The problem at this site was how to cover a helical surface of greasy side chains and exposed backbone while also satisfying the charges scattered across it. The target was UPF0235 protein A2511_10715, from bacteria, and the binder was an antibody Fv. Every structure and outcome here was computed, and none was measured.

Target sequence: MDCLHLEKDGSITILIYVQPRSSKTAIQGFHAGALKLCTTAPPVDGKANTAITQFIAKFFGIPKSGVTLKKGDQSRHKSFSLKGLTLDQAQAALAEI

Starting Fv: VH: QVQLVQSGAEVKKPGSSVKVSCKASGGDFDTFNISWVRQAPGQGLEWMGWIFLLANKTNYAQKFQGRVIITADESSNTAYMELNSLKSEDTAVYYCAKKSRIRGPRGGGFIRVGLDIWGQGTMVTVSS VL: DIVLTQTPLSLPVSLGDQASISCRSSQSLVRSNGNTNFHWYLQKPGQSPKLLIYKVSNRFSGVPDRFSGSGSGTDFTLKISRVEAEDLGVYFCSQSTRDPIITFGAGTKLELK

In silico complex, binder last:
């Protein structure tokens, strides 16, 4: 799974490509090795980052505090750090898409 | 505690359609992956498809592609399965079922356990 | 498409017997991530199916330890060490390893002699 990377500290980085939409945050497949998400707010808006954080936490079943924006605060191309799950668990969750 | 409660039995004529509902209580509905599985009298289990709202995705068994439509209404926590152009061989009990995700060992992440929550079933009889 | 073949289709037993049910897959169920999404279900008369064993060998919550699952690749087995009356019914194997498709075996009816 090209969108997931295991880091030396055991955390996982997930690559996200954001596509704005008007109704809700949802998965729209994959884009160039990133997980493609639709959001209700523009990717340059802090509200989009908050919605994506909540979505990722819900999707992987980890606390919101275990999901942290690493890069792309104002970009469609974002990366997040995931703590509290293994790479195998993250891959298994995405394999059902 | 998640429960799935299905609509009541139906009697249909060939060529018509049926729409079976599956109302969820408990849990967070938009995280569910709801499968539909049917069982003809005296026969085995046959998977028809699933819907996964969080992934914005539906998937259908090839046998039913073009005849089955699986939808969900988040406001009512209800999934639906519609089967069109009914034939007598579509007489079956129709189940909705979901995979629970349980917390994996050593982490907060989920693991999958198969279809562990099932509705009570809906008998659909197709006869002239 | 993956076909699951259960044997036997009917298994008459006396209470207290050991029972063994086989399920063979037409293709290996090992994925590149090492997971094997192979499960066993029991359907008692007039009831919805119930999950017994998930991912080959893990007993689901509330399932007695007289049930055990084993196997790998293409060959899988469910064993019941001492059959009790509540174990009677139809057992189905299932897989969801290749793509999002779920397949079931035809079932094995465990019944009294």

Numbering runs sequentially along each chain, and residues marked heavy or light belong to the binder. In the starting model, heavy D28, D30 and T31 met target K58, heavy F52 and L54 covered target F59, and heavy E74 paired with target K24. CDR-H3 hydrogen bonded to the target's backbone and reached its E96.

Round 1 brought heavy T31V and A55E, and the Fv was predicted to bind far less readily. The threonine had rested against target K58 and the alanine against target I97, but the variant could not be placed reliably. A carboxylate beside isoleucine may have been costly, though the two mutations were not separated.

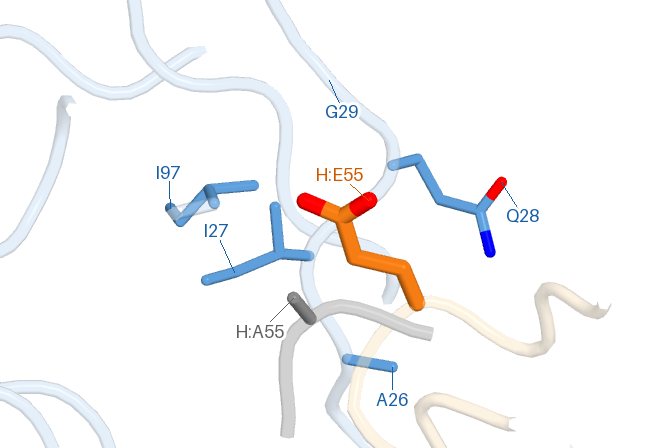
Heavy A55E near target I27, Q28 and I97, with the old side chain gray, the new one orange and the target blue. Each close-up shows one of several predicted models, with close polar atoms joined by dashes; some don't hold up in repeat predictions, and the text doesn't count them.

In round 2, heavy D30K and G109F left predicted binding about where it was. The lysine gave up a salt bridge to target K58, and the phenylalanine traded a backbone hydrogen bond with target G84 for contact with target Q89. Heavy R101 gained a bond to the target K58 backbone, perhaps compensating. The starting design remained the running best.

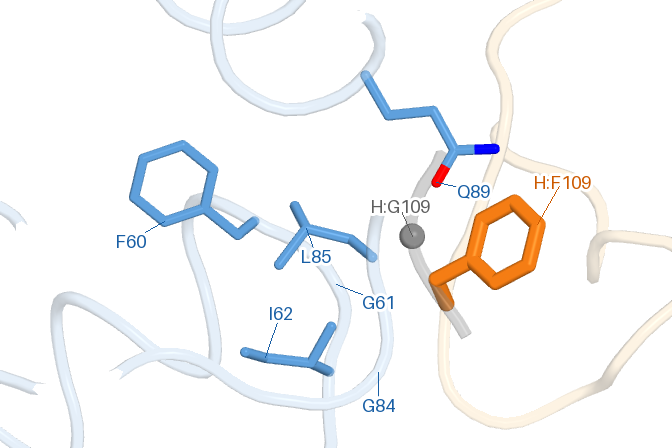
Heavy G109F near target G84, L85 and Q89.

Following heavy G104V and R112K in round 3, modelled binding was weaker. Heavy 104 only grazed target Q89 before and after. The lysine still lay against target E96 but lacked arginine's salt bridge, a possible cost that the same new heavy R101 bond apparently did not cover.

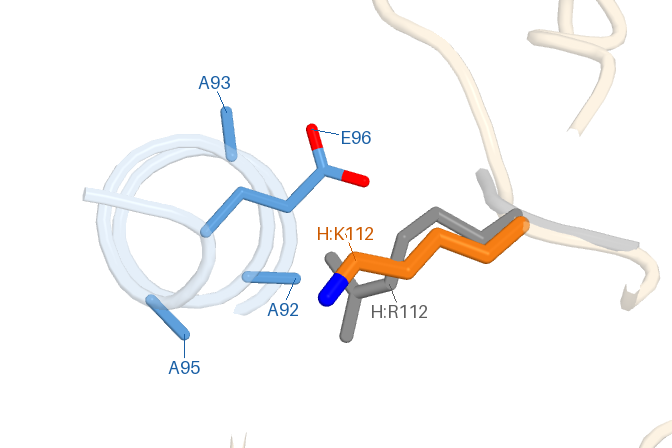
Heavy R112K near target A92, A93 and E96.

Round 4 tried heavy R112W alone, and the Fv was predicted to bind less readily. Tryptophan cannot form the salt bridge to target E96, and no dependable pose emerged, suggesting that nothing here made up for the lost charge.

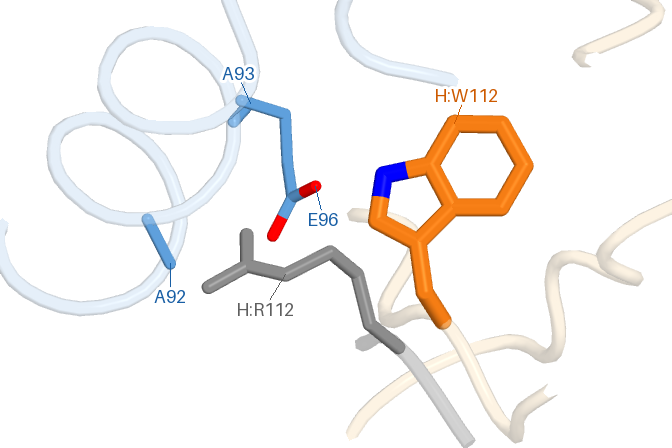
Heavy R112W near target A93 and E96.

Heavy F110Y and I111P, in round 5, left computed binding roughly unchanged. The aromatic ring moved from target F60 and G61 to Q89, and the proline settled against target A93, where isoleucine had only brushed Q89. Heavy R112 lost its salt bridge, so that pairing seemed replaceable. Neither mutation was kept.

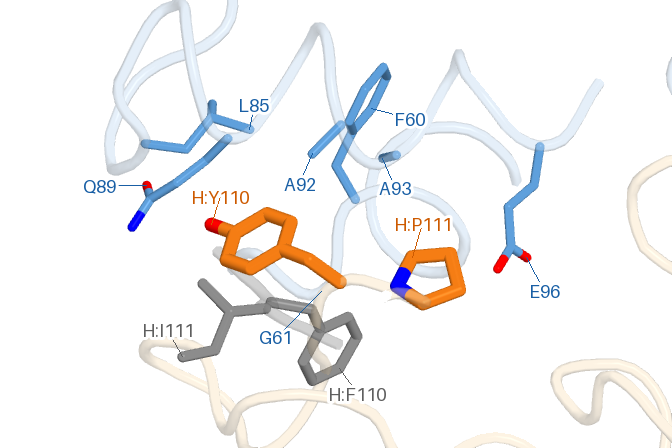
Heavy F110Y and I111P near target F60, Q89 and A93.

After heavy F110I in round 6, expected binding was about as strong as before. Isoleucine kept the contact with target G61 and dropped the one with F60, implying that an aromatic ring was optional. The running best still did not change.

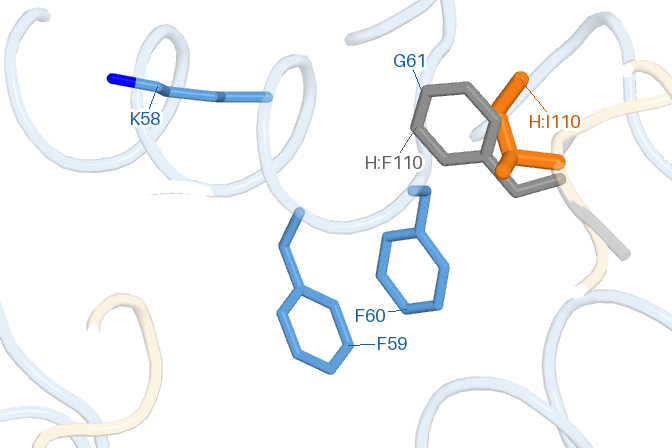
Heavy F110I near target F60 and G61.

With heavy G109R in round 7, the Fv was predicted to bind less readily. Glycine had bonded backbone to backbone with target G84, whereas the variant had no trustworthy pose. Since phenylalanine had fitted in round 2, charge near target L85 seemed a likelier problem than bulk alone.

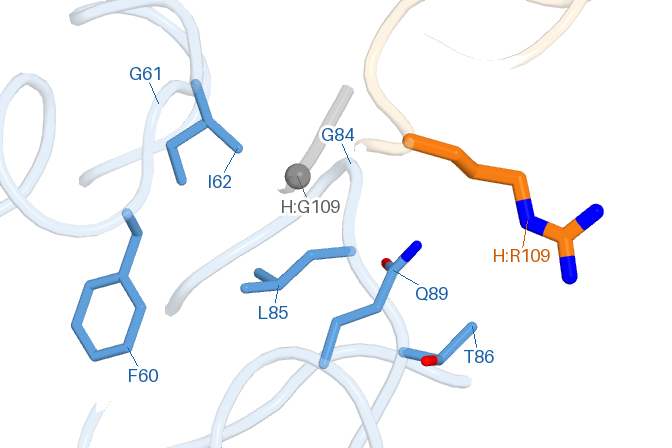
Heavy G109R near target G84, L85 and Q89.

In round 8, light N33Y and D99N strengthened predicted binding. Neither original residue had held a steady contact. The tyrosine now lay along target D88, Q91, A92 and A95, where small alanines leave room for a flat ring against the helix. Light N99 stayed off the target, so tyrosine was the more obvious contributor, although removing a charge could have helped indirectly. Both entered the running best.

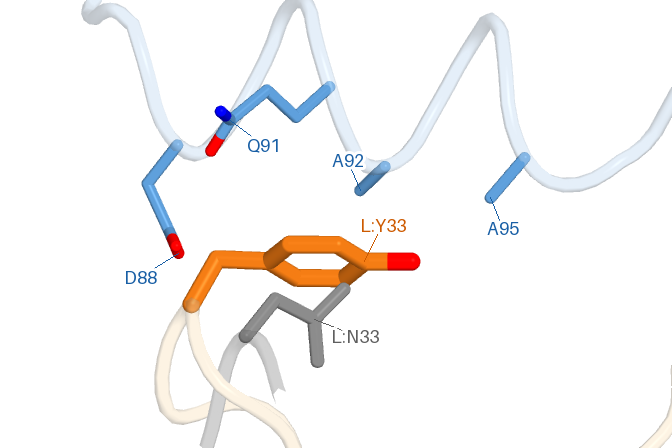
Light N33Y near target D88, Q91, A92 and A95.

Following heavy G109F in round 9, modelled binding was much the same. Glycine's backbone bonds to target G84 and Q89 gave way to ring contacts with G84, L85 and Q89, while heavy F110 and R112 lost packing against target G61 and E96, respectively. It looked like an even trade, and glycine stayed.

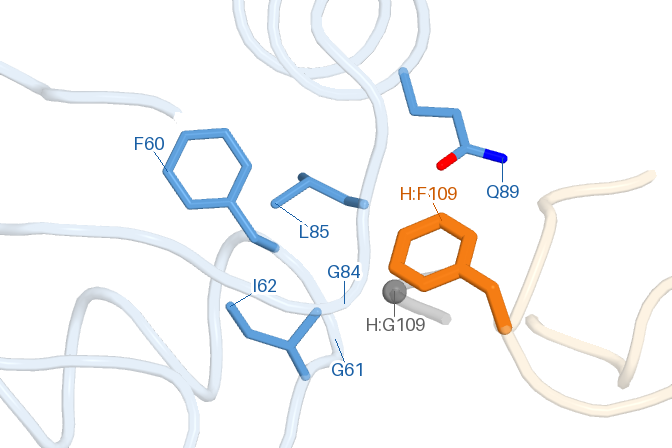
Heavy G109F near target G84, L85 and Q89, with the old binder laid onto the new pose.

Round 10 returned to heavy R112W, and the Fv was predicted to bind more readily. Tryptophan lay against target E96, which lost arginine's salt bridge but gained one from heavy K99, plus a hydrogen bond from light N37. Only the two light mutations distinguished this from round 4, so they presumably supported a pose in which other residues could satisfy the carboxylate. This became the running best.

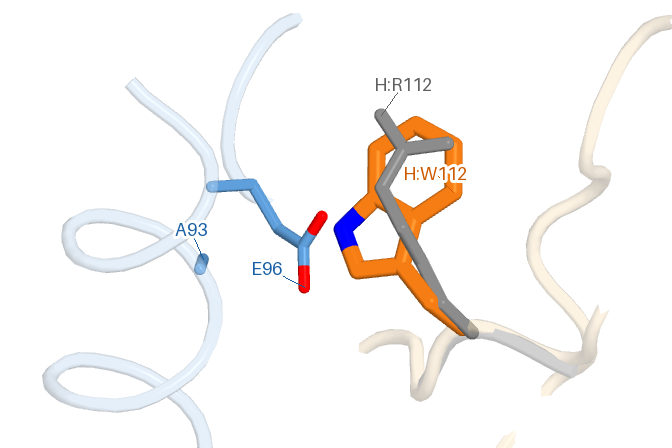
Heavy R112W near target A93 and E96.

Heavy G109R with light Y33D, in round 11, greatly weakened computed binding, and no credible pose remained. The arginine had already fared poorly alone. The aspartate removed the ring covering target Q91, A92 and A95 and put an acid near target D88, so both may have hurt.

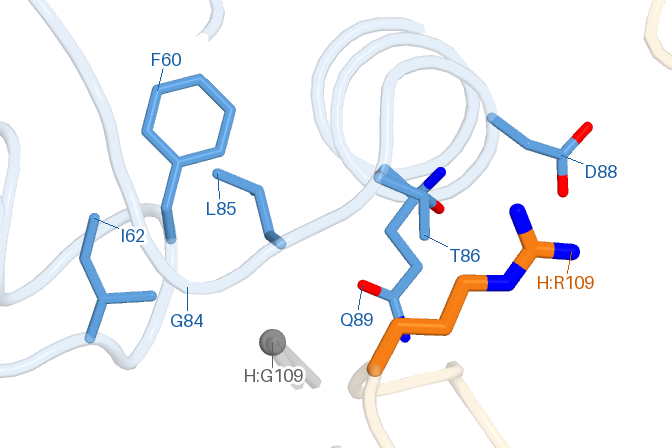
Heavy G109R near target G84, L85 and Q89, with the variant laid onto the earlier design's pose.

After heavy G108N and G109N in round 12, predicted binding was weaker. Heavy 108 remained marginal. Heavy N109 touched and hydrogen bonded to target Q89, but the backbone bond to target G84 vanished, as did the bond from heavy R103 to target G61. Replacing adjacent glycines may have distorted the loop.

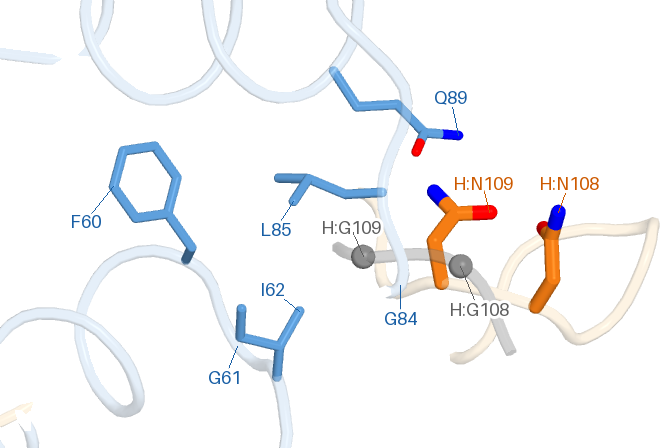
Heavy G108N and G109N near target G61, G84 and Q89.

Round 13 combined heavy F52L and G109N, and the Fv was expected to bind far less readily. The phenylalanine had spanned target F59 and E96, and the glycine had bonded to target G84 and Q89. Leucine may have been too small for that span, but with two mutations and an uncertain pose, the cause stayed open.

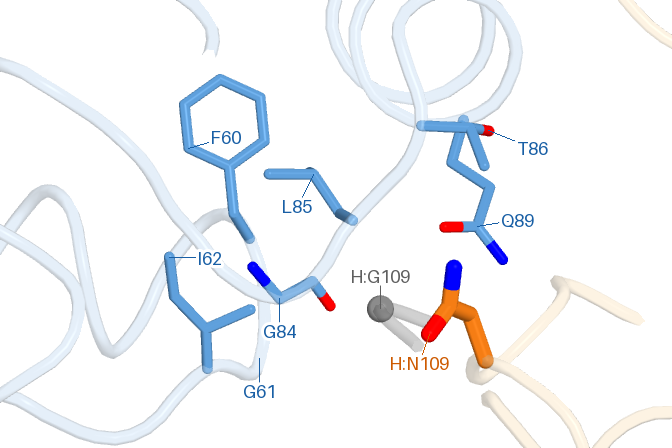
Heavy G109N near target G84 and Q89, with the variant laid onto the earlier design's pose.

In round 14, heavy K99I and light Y33R sharply weakened modelled binding, again leaving no reliable pose. Isoleucine removed the salt bridge to target E96, and arginine replaced the ring over target A92 and A95 with a flexible cation. Either could have been responsible.

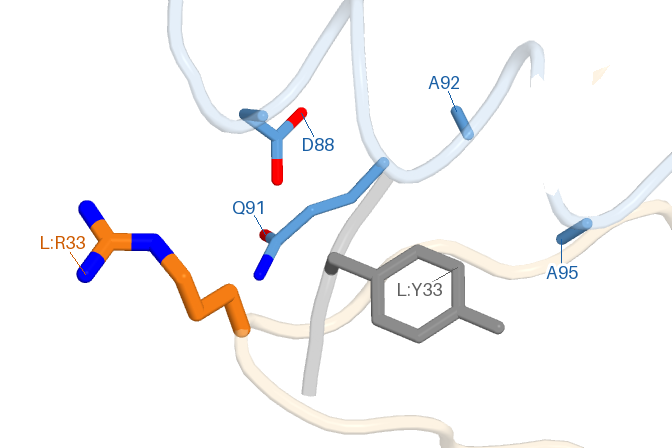
Light Y33R near target D88, A92 and A95, with the variant laid onto the earlier design's pose.

Following heavy L54M and F110L in round 15, predicted binding was far stronger. Methionine kept leucine's contacts with target F55, K58 and F59 and added a backbone bond to target I27. Heavy L110 stayed against target G61 and added a backbone bond to target F60, while heavy G107 gained one to target Q89. The unbranched methionine and smaller leucine may have let both loops settle closer, though their shares were not separated. Both were kept.

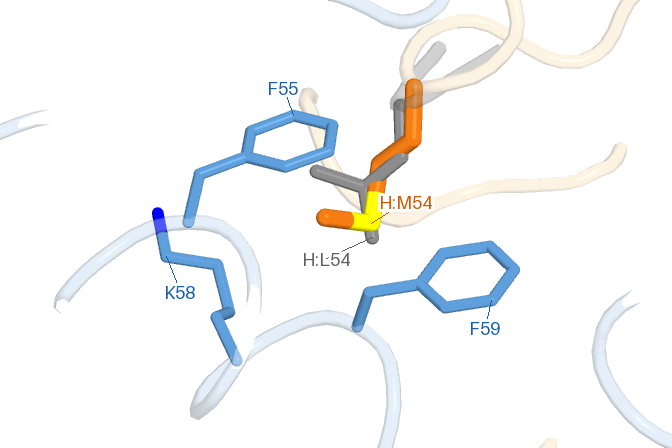
Heavy L54M near target F55, K58 and F59.

That design was the best overall, with a confident modelled interface and far better predicted binding than the start. It carried heavy L54M, F110L and R112W, and light N33Y and D99N.

Final Fv: VH: QVQLVQSGAEVKKPGSSVKVSCKASGGDFDTFNISWVRQAPGQGLEWMGWIFLMANKTNYAQKFQGRVIITADESSNTAYMELNSLKSEDTAVYYCAKKSRIRGPRGGGLIWVGLDIWGQGTMVTVSS VL: DIVLTQTPLSLPVSLGDQASISCRSSQSLVRSYGNTNFHWYLQKPGQSPKLLIYKVSNRFSGVPDRFSGSGSGTDFTLKISRVEAEDLGVYFCSQSTRNPIITFGAGTKLELK

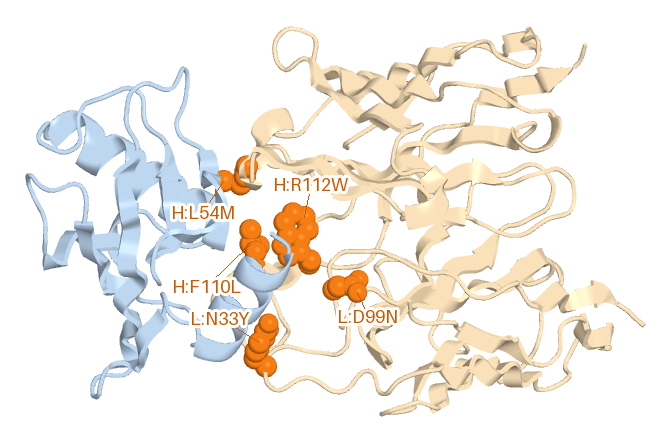
The final complex, with the target pale blue, the binder pale orange and side chains differing from the start as orange spheres.

For this target, the predictions favored nonpolar cover over its F55 and F59 from heavy F52 and M54, small heavy A55 beside its I97, and light Y33 over its A92 and A95. They favored backbone hydrogen bonds to its I27, F60, G84 and Q89, with leucine at heavy 110 and glycines at heavy 107 to 109, although phenylalanine was tolerated at 109. Heavy R101 and R103 supplied further bonds to the target's backbone.

Acidic residues faced target K24 and K58 in the final model, though heavy D30 appeared replaceable. At target E96, heavy W112 was favored only with the light mutations present, when heavy K99 and light N37 satisfied the charge. The predictions argued against arginine at heavy 109 and, less firmly because the mutations came in pairs, against charges at heavy 55 or light 33, shrinking heavy F52, removing heavy K99, or putting asparagines in place of the glycines at heavy 108 and 109.